Client: How does an antibody grip a surface where alanines offer little to hold and polar groups need partners once buried? My target is an Actinomycetes SUKH-3 immunity protein: MDRYELRAALLAAGVSPDAFQLADAHEYQPVPPDFWFLRPGDGGWEIGPYERGRYRRWRWYATEAEATAALFHILAEHPAP

My starting Fv, numbered sequentially along each chain, is: VH: QVQLQESGPGLVKPSETLSLTCTVSGFSIRSIVVHWVRQAPGKGLEWLGVIDSQGFTVYNTPFTSRLTISVDTSKNQFSLKLSSVTAADTAVYYCARIEHGSFSHWGQGTLVTVSS VL: EIVLTQSPDFQSVTPKEKVTITCRASQSVDNNLHWYQQKPDQSPKLLIKHASELVSGIPSRFSGSGSGTDFTLTINSLEAEDAATYYCQQLNGTLITFGQGTKLEIK

Predicted complex (target, then binder):
Amino acid sequence: MDRYELRAALLAAGVSPDAFQLADAHEYQPVPPDFWFLRPGDGGWEIGPYERGRYRRWRWYATEAEATAALFHILAEHPAP
Amino acid sequence: QVQLQESGPGLVKPSETLSLTCTVSGFSIRSIVVHWVRQAPGKGLEWLGVIDSQGFTVYNTPFTSRLTISVDTSKNQFSLKLSSVTAADTAVYYCARIEHGSFSHWGQGTLVTVSS
Amino acid sequence: EIVLTQSPDFQSVTPKEKVTITCRASQSVDNNLHWYQQKPDQSPKLLIKHASELVSGIPSRFSGSGSGTDFTLTINSLEAEDAATYYCQQLNGTLITFGQGTKLEIK
């Protein structure tokens, strides 16, 4: 799964477009106060929270497919509290 | 509270373009995601597509050549255009919202009849 | 595409009876199967989400069960207001499909 497929799956599942930012595929402006990001970094792909104006790496993955699968699990596979 | 309201003409001639509007309220404009679903008289529900406030769309496969969904964020409005309509496109058209994979909010629906 | 097949298409029912409606998926959908009620000239109304989770405000006579490919909606003691058409729905990736519907009428 690439970032563009991830964007489609998250939106179809009802995840708020304000809850995530995906490099090139989904770049909402101005940035929301809190969201999860997926972007290239260190020859691979990083995901993590954006909080208080800061990007924080939570995990790094060698492939886009691994990063997108992980972010999907974080955002879409958490049932309602 | 989230509210969705469909509007548009009730009658469209064959081969012309069907145009509908969904007005959304009670929701942050940036977080608005709208689905379109239709139901032919006496028939079941059919998903058409989804759009977000940035204009990103996903269409159901049978409709990819005829369907355009768009957004005007200044008016809190989402639009549906279906080109080259036939009697098979006669239906009640709904805009709706999904939460965790299920449709939690529906508009009232608007009937569009395709007839000469 | 995942096809959802409901049974029966139509059923004439007596009040106070137990009613069972089934939905069979052509592929596993895990628990991602949801049920709706639609009365004439009304929008669909969500009853059960994720196979068995009763939505707040829905009467407890409604229940759902199943996982994978075989799902059931049960109305334990039918009331006259339950005359409606019932639909199952699933989401897989971006693909949303509905069952063909089951119409219940009161005898």

Consultant: Generally through close fit and well-placed hydrogen bonds. Every structure and binding outcome here is a computational prediction, with no assay behind it.

Client: The first candidate is heavy-chain V33I+D52E+F56L. V33 touches target P17, D52 forms a salt bridge with target R7 and touches L11, and F56 covers target R7, A8 and L11. How would you describe the impact?

Consultant: Strongly negative, most likely. No reliable binding arrangement emerges. These conservative mutations still change shape, which may spoil a close fit.

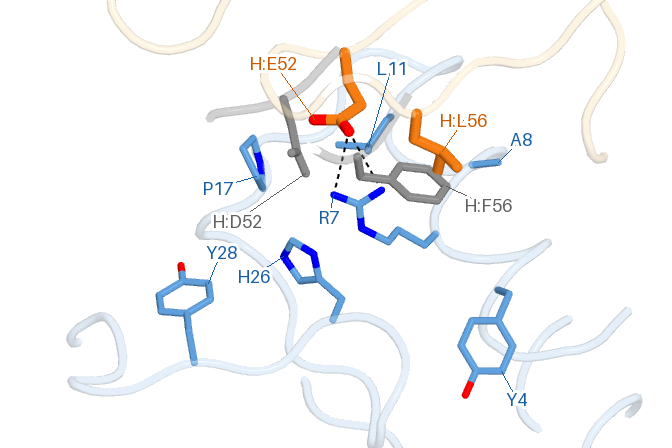
Heavy-chain F56L and D52E near target R7, A8 and L11, with old side chains gray, new ones orange and target residues blue. In every panel, a dashed line is a polar contact in that particular model; the description keeps to bonds found in a majority of the models.

Client: Heavy-chain H35 rests against target A12. True or false: H35F would boost affinity.

Consultant: False; predicted affinity stays about level, so histidine remains. Phenylalanine also meets target A12, suggesting that either ring can cover its methyl group.

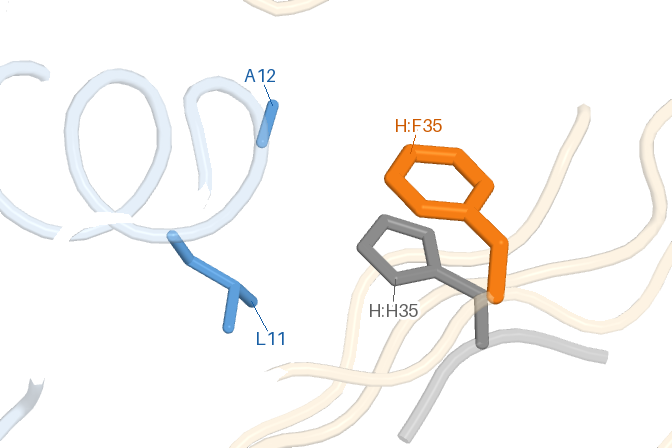
Heavy-chain H35F beside target L11 and A12.

Client: Evaluate heavy-chain S31F+D52G+H100V against the incumbent. S31 grazes target S16, P17 and D18, and D52 pairs with target R7. H100 touches target A80 and shares a backbone hydrogen bond with target A13.

Consultant: It probably underperforms, and its placement is uncertain. Glycine cannot keep the salt bridge, though either accompanying mutation could also hurt.

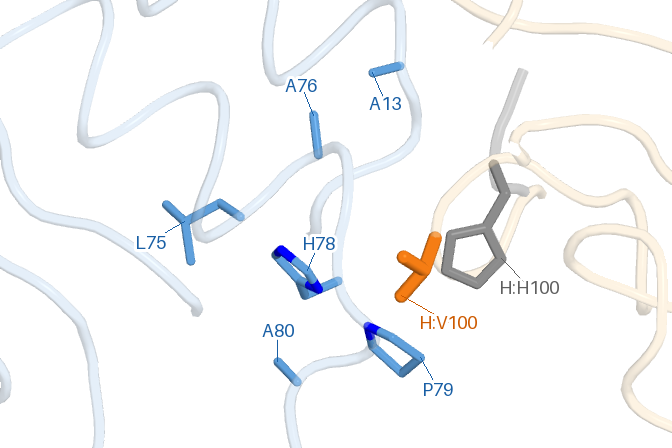
Heavy-chain H100V with target A13, A76 and A80.

Client: Heavy-chain R30 forms a salt bridge with target D18, and both packs against and hydrogen-bonds to target Y28 and P30. Does R30I favour or disfavour binding?

Consultant: It heavily disfavours predicted binding, leaving no credible complex. A short, branched hydrocarbon presumably cannot replace arginine's reach and hydrogen-bond donors along this target loop.

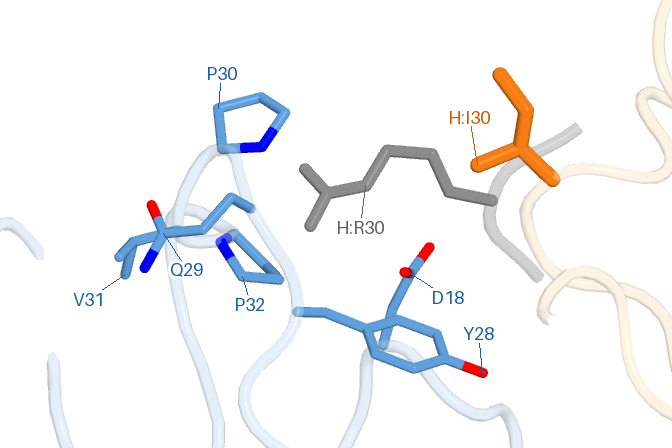
Heavy-chain R30I alongside target D18, Y28 and P30.

Client: Statement: heavy-chain H100Y, replacing the histidine that contacts target A13 and A80, would impair recognition. True?

Consultant: Not true; modelled recognition improves, making this the incumbent. Tyrosine keeps the backbone bond to target A13 and lies against target A76 and H78. Its larger ring seems to suit that helix end, even though heavy-chain R30 loses its salt bridge.

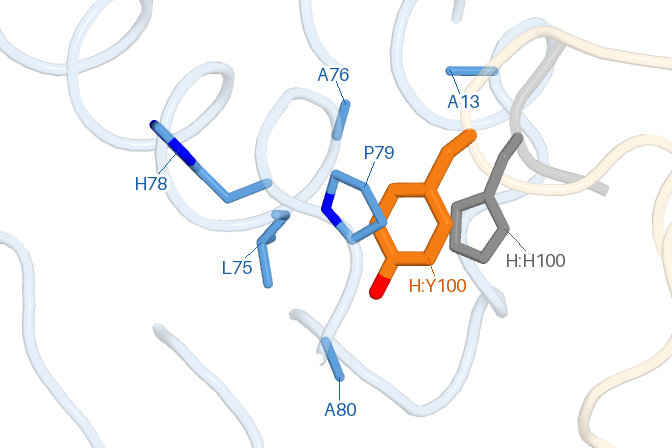
Heavy-chain H100Y among target A13, A76 and H78.

Client: Next is heavy-chain Q54E+I98M with light-chain N31D. Q54 touches target Y28, I98 touches target A13 and G14, and N31 has no lasting contact. Does this candidate bind more or less avidly?

Consultant: Far less avidly, the prediction suggests, with no dependable structure to explain why. Methionine might fit poorly, or the added negative charges might be costly.

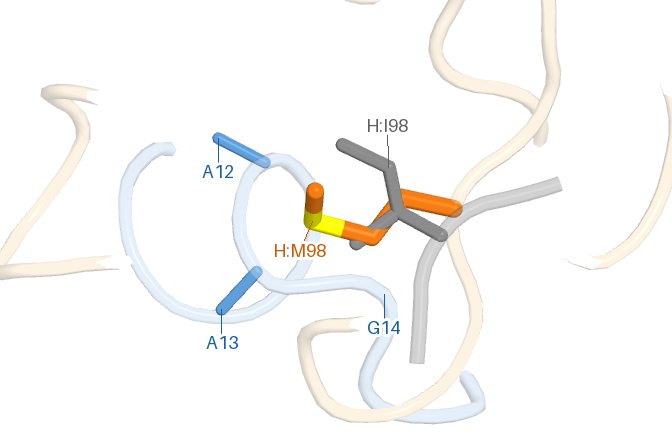
Heavy-chain I98M beside target A12, A13 and G14.

Client: What impact would heavy-chain S53H+Q54E+I98M+Y100R have? S53 hydrogen-bonds to target Y28, which Q54 also touches. I98 meets target A13 and G14, while Y100 contacts target A13, A76 and H78.

Consultant: Very negative, most likely, with no settled placement. Arginine gives up the aromatic ring, but four simultaneous mutations obscure the cause.

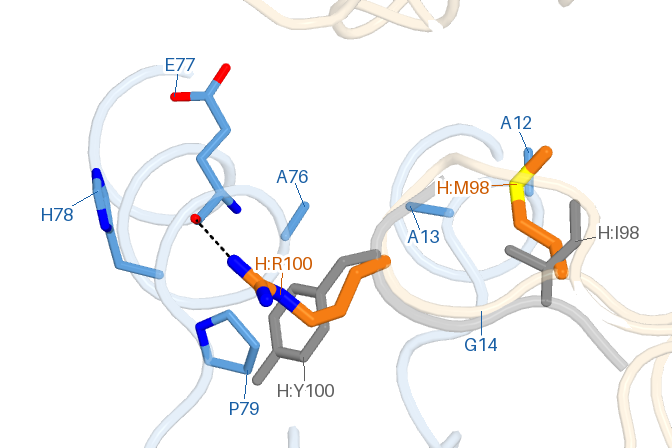
Heavy-chain Y100R and I98M near target A13, G14, A76 and H78.

Client: True or false: heavy-chain S53H alone, replacing the serine bonded to target Y28, would boost affinity.

Consultant: False; expected affinity drops sharply, and no convincing complex forms. Histidine can hydrogen-bond too, so its bulk is the likelier problem. This mutation might suffice to explain the previous result.

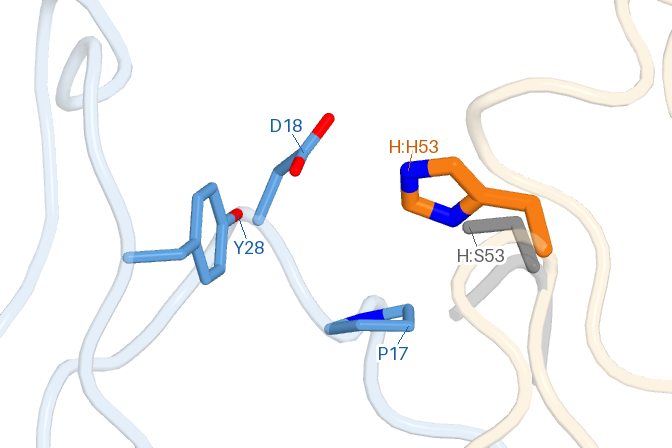
Heavy-chain S53H with target P17, D18 and Y28.

Client: Evaluate heavy-chain I32M+F56Y+G101M. I32 brushes target P17, F56 covers target R7, A8 and L11, and G101 bonds backbone to backbone with target A13.

Consultant: It probably outperforms the incumbent, and takes its place. Heavy-chain M101 keeps the backbone bond and adds packing against target A13 and F72, plausibly filling nonpolar space that glycine leaves empty. Heavy-chain Y56 retains the same partners, while M32 has no stable ones. Heavy-chain Y100 gains bonds to the target backbone at H78 and A80, and heavy-chain S53 loses its bond. No mutation can be credited individually.

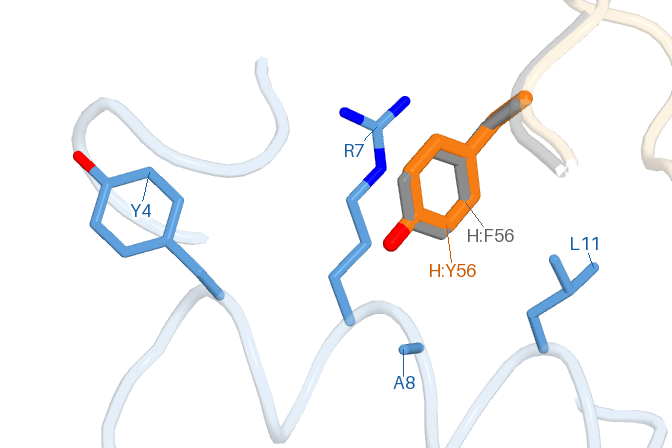
Heavy-chain F56Y beside target R7, A8 and L11.

Client: Comment on whether heavy-chain Y56E+Y100Q+M101W favours binding. Y56 covers target R7, A8 and L11, Y100 holds target A13 and H78 through A80, and M101 meets target A13 and F72.

Consultant: It disfavours computed binding, and the antibody shifts. Heavy-chain W101 additionally reaches target V15, L75 and A76, but heavy-chain E56 has no steady partner and Q100 keeps only the backbone bond. Losing both tyrosines may outweigh the extra packing.

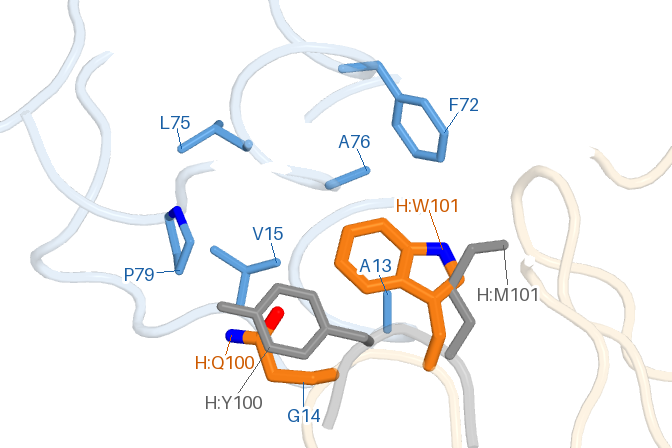
Heavy-chain Y100Q and M101W among target A13, V15, F72 and A76.

Client: Statement: heavy-chain S53H+Q54E+Y56F+I98K would impair recognition. S53 now skims target P17 and Y28, and Q54 touches that same tyrosine. Y56 covers target R7, A8 and L11, and I98 meets target A13 and G14. True?

Consultant: True, predicted recognition is severely impaired, with no trustworthy arrangement. S53H is already harmful alone, and lysine may bury an unpaired charge.

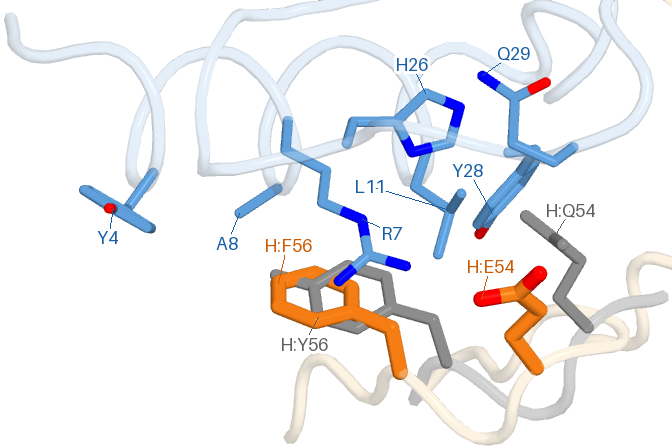
Heavy-chain Y56F and Q54E near target R7, L11 and Y28.

Client: After heavy-chain S31I+Y56I+V58L, is binding more or less avid? S31 makes a backbone hydrogen bond with target S16, Y56 spans target R7, A8 and L11, and V58 touches target A8.

Consultant: Much less avid, as modelled. Without a reliable complex, I can only suggest that branched side chains poorly replace a small serine and a flat ring.

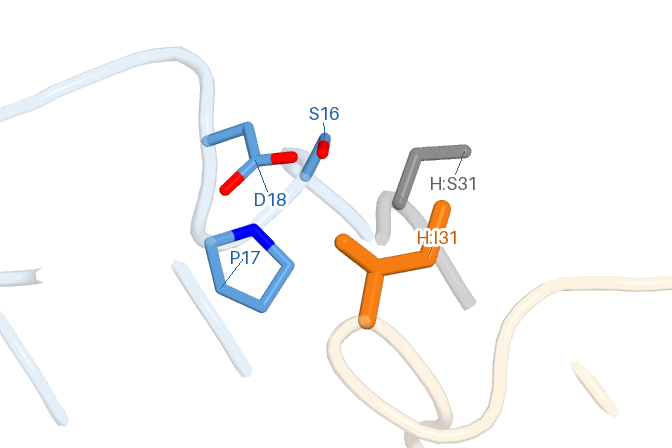
Heavy-chain S31I alongside target S16, P17 and D18.

Client: How would you describe the impact of heavy-chain R30K+S31Y+V33W? R30 holds target Y28 and P30, S31 bonds to target S16, and V33 touches target L11.

Consultant: Sharply negative, most likely, and the new contacts are unclear. Lysine keeps the charge but offers fewer hydrogen bonds, while two large rings could crowd the interface.

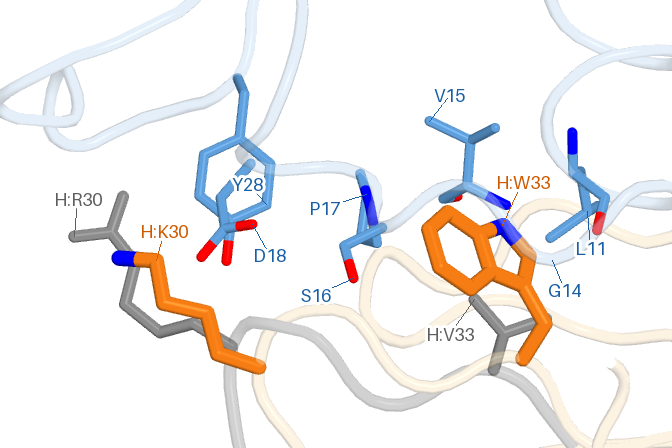
Heavy-chain V33W and R30K, overlaid on the earlier design's pose, near target L11, P17 and Y28.

Client: True or false: heavy-chain M32L+Q54E+T57S+I98V would boost affinity. M32 and T57 lack steady contacts, Q54 touches target Y28, and I98 meets target A13 and G14.

Consultant: True, predicted affinity rises, giving a new incumbent. Heavy-chain E54 still touches target Y28 and adds a salt bridge to target R7. Heavy-chain V98 keeps isoleucine's partners, L32 stays uninvolved, and S57 grazes target L11. The new charge pair is a plausible contributor, though not isolated. Earlier losing candidates also carry Q54E, so their other mutations may be responsible.

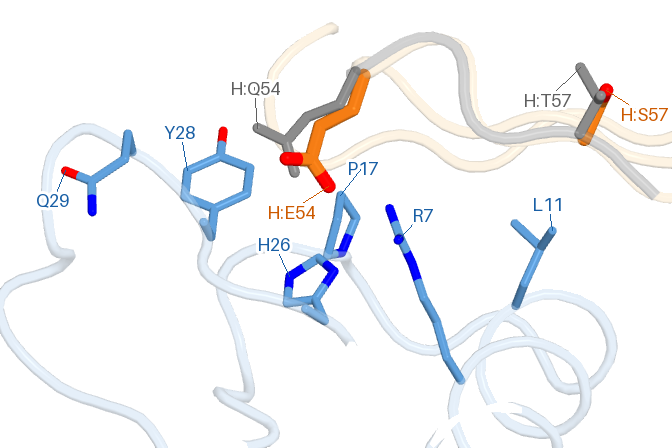
Heavy-chain Q54E and T57S with target R7, L11 and Y28.

Client: Evaluate heavy-chain R30S+V33A+V98L. R30 engages target Y28 and P30, V33 touches target L11, and V98 meets target A13 and G14.

Consultant: It probably underperforms the incumbent by a wide margin, with no well-defined placement. Losing arginine's reach would fit the R30I result, although alanine and leucine may also disturb packing.

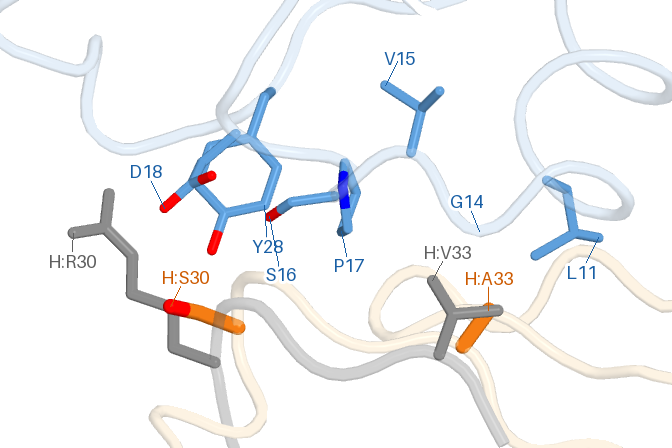
Heavy-chain R30S and V33A, overlaid on the earlier design's pose, near target L11, D18 and Y28.

Client: Which candidate is best overall?

Consultant: The one carrying heavy-chain I32L+Q54E+F56Y+T57S+I98V+H100Y+G101M, with the light chain unchanged. It is predicted to bind far better than the start, through a confidently modelled interface: VH: QVQLQESGPGLVKPSETLSLTCTVSGFSIRSLVVHWVRQAPGKGLEWLGVIDSEGYSVYNTPFTSRLTISVDTSKNQFSLKLSSVTAADTAVYYCARVEYMSFSHWGQGTLVTVSS VL: EIVLTQSPDFQSVTPKEKVTITCRASQSVDNNLHWYQQKPDQSPKLLIKHASELVSGIPSRFSGSGSGTDFTLTINSLEAEDAATYYCQQLNGTLITFGQGTKLEIK

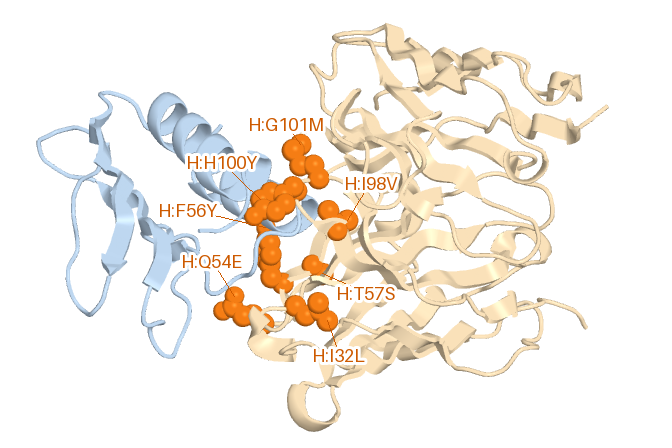
The final complex, with the target pale blue, the binder pale orange and side chains that differ from the start as orange spheres.

Client: What does this target want from a binder?

Consultant: The predictions favour close, largely nonpolar cover for the target helix from R7 to A13. That comes from an aromatic ring at heavy-chain 56, histidine or phenylalanine at 35, and compact valines at 33, 50, 58 and 98, assisted by light-chain L91 and T94. Heavy-chain 100 and 101 both bond to the backbone of target A13, with tyrosine at 100 reaching target H78 and methionine at 101 reaching target F72.

Near target Y28, they favour arginine at heavy-chain 30, a small serine at 53, and glutamate at 54 to pair with target R7. Among the gains, only H100Y is isolated; the rest are supported as groups.

Avoid heavy-chain R30I and S53H, each damaging alone. Combined mutations also suggest caution about losing the rings at heavy-chain 56 and 100, replacing D52, enlarging 31 or 33, or putting longer side chains at 98.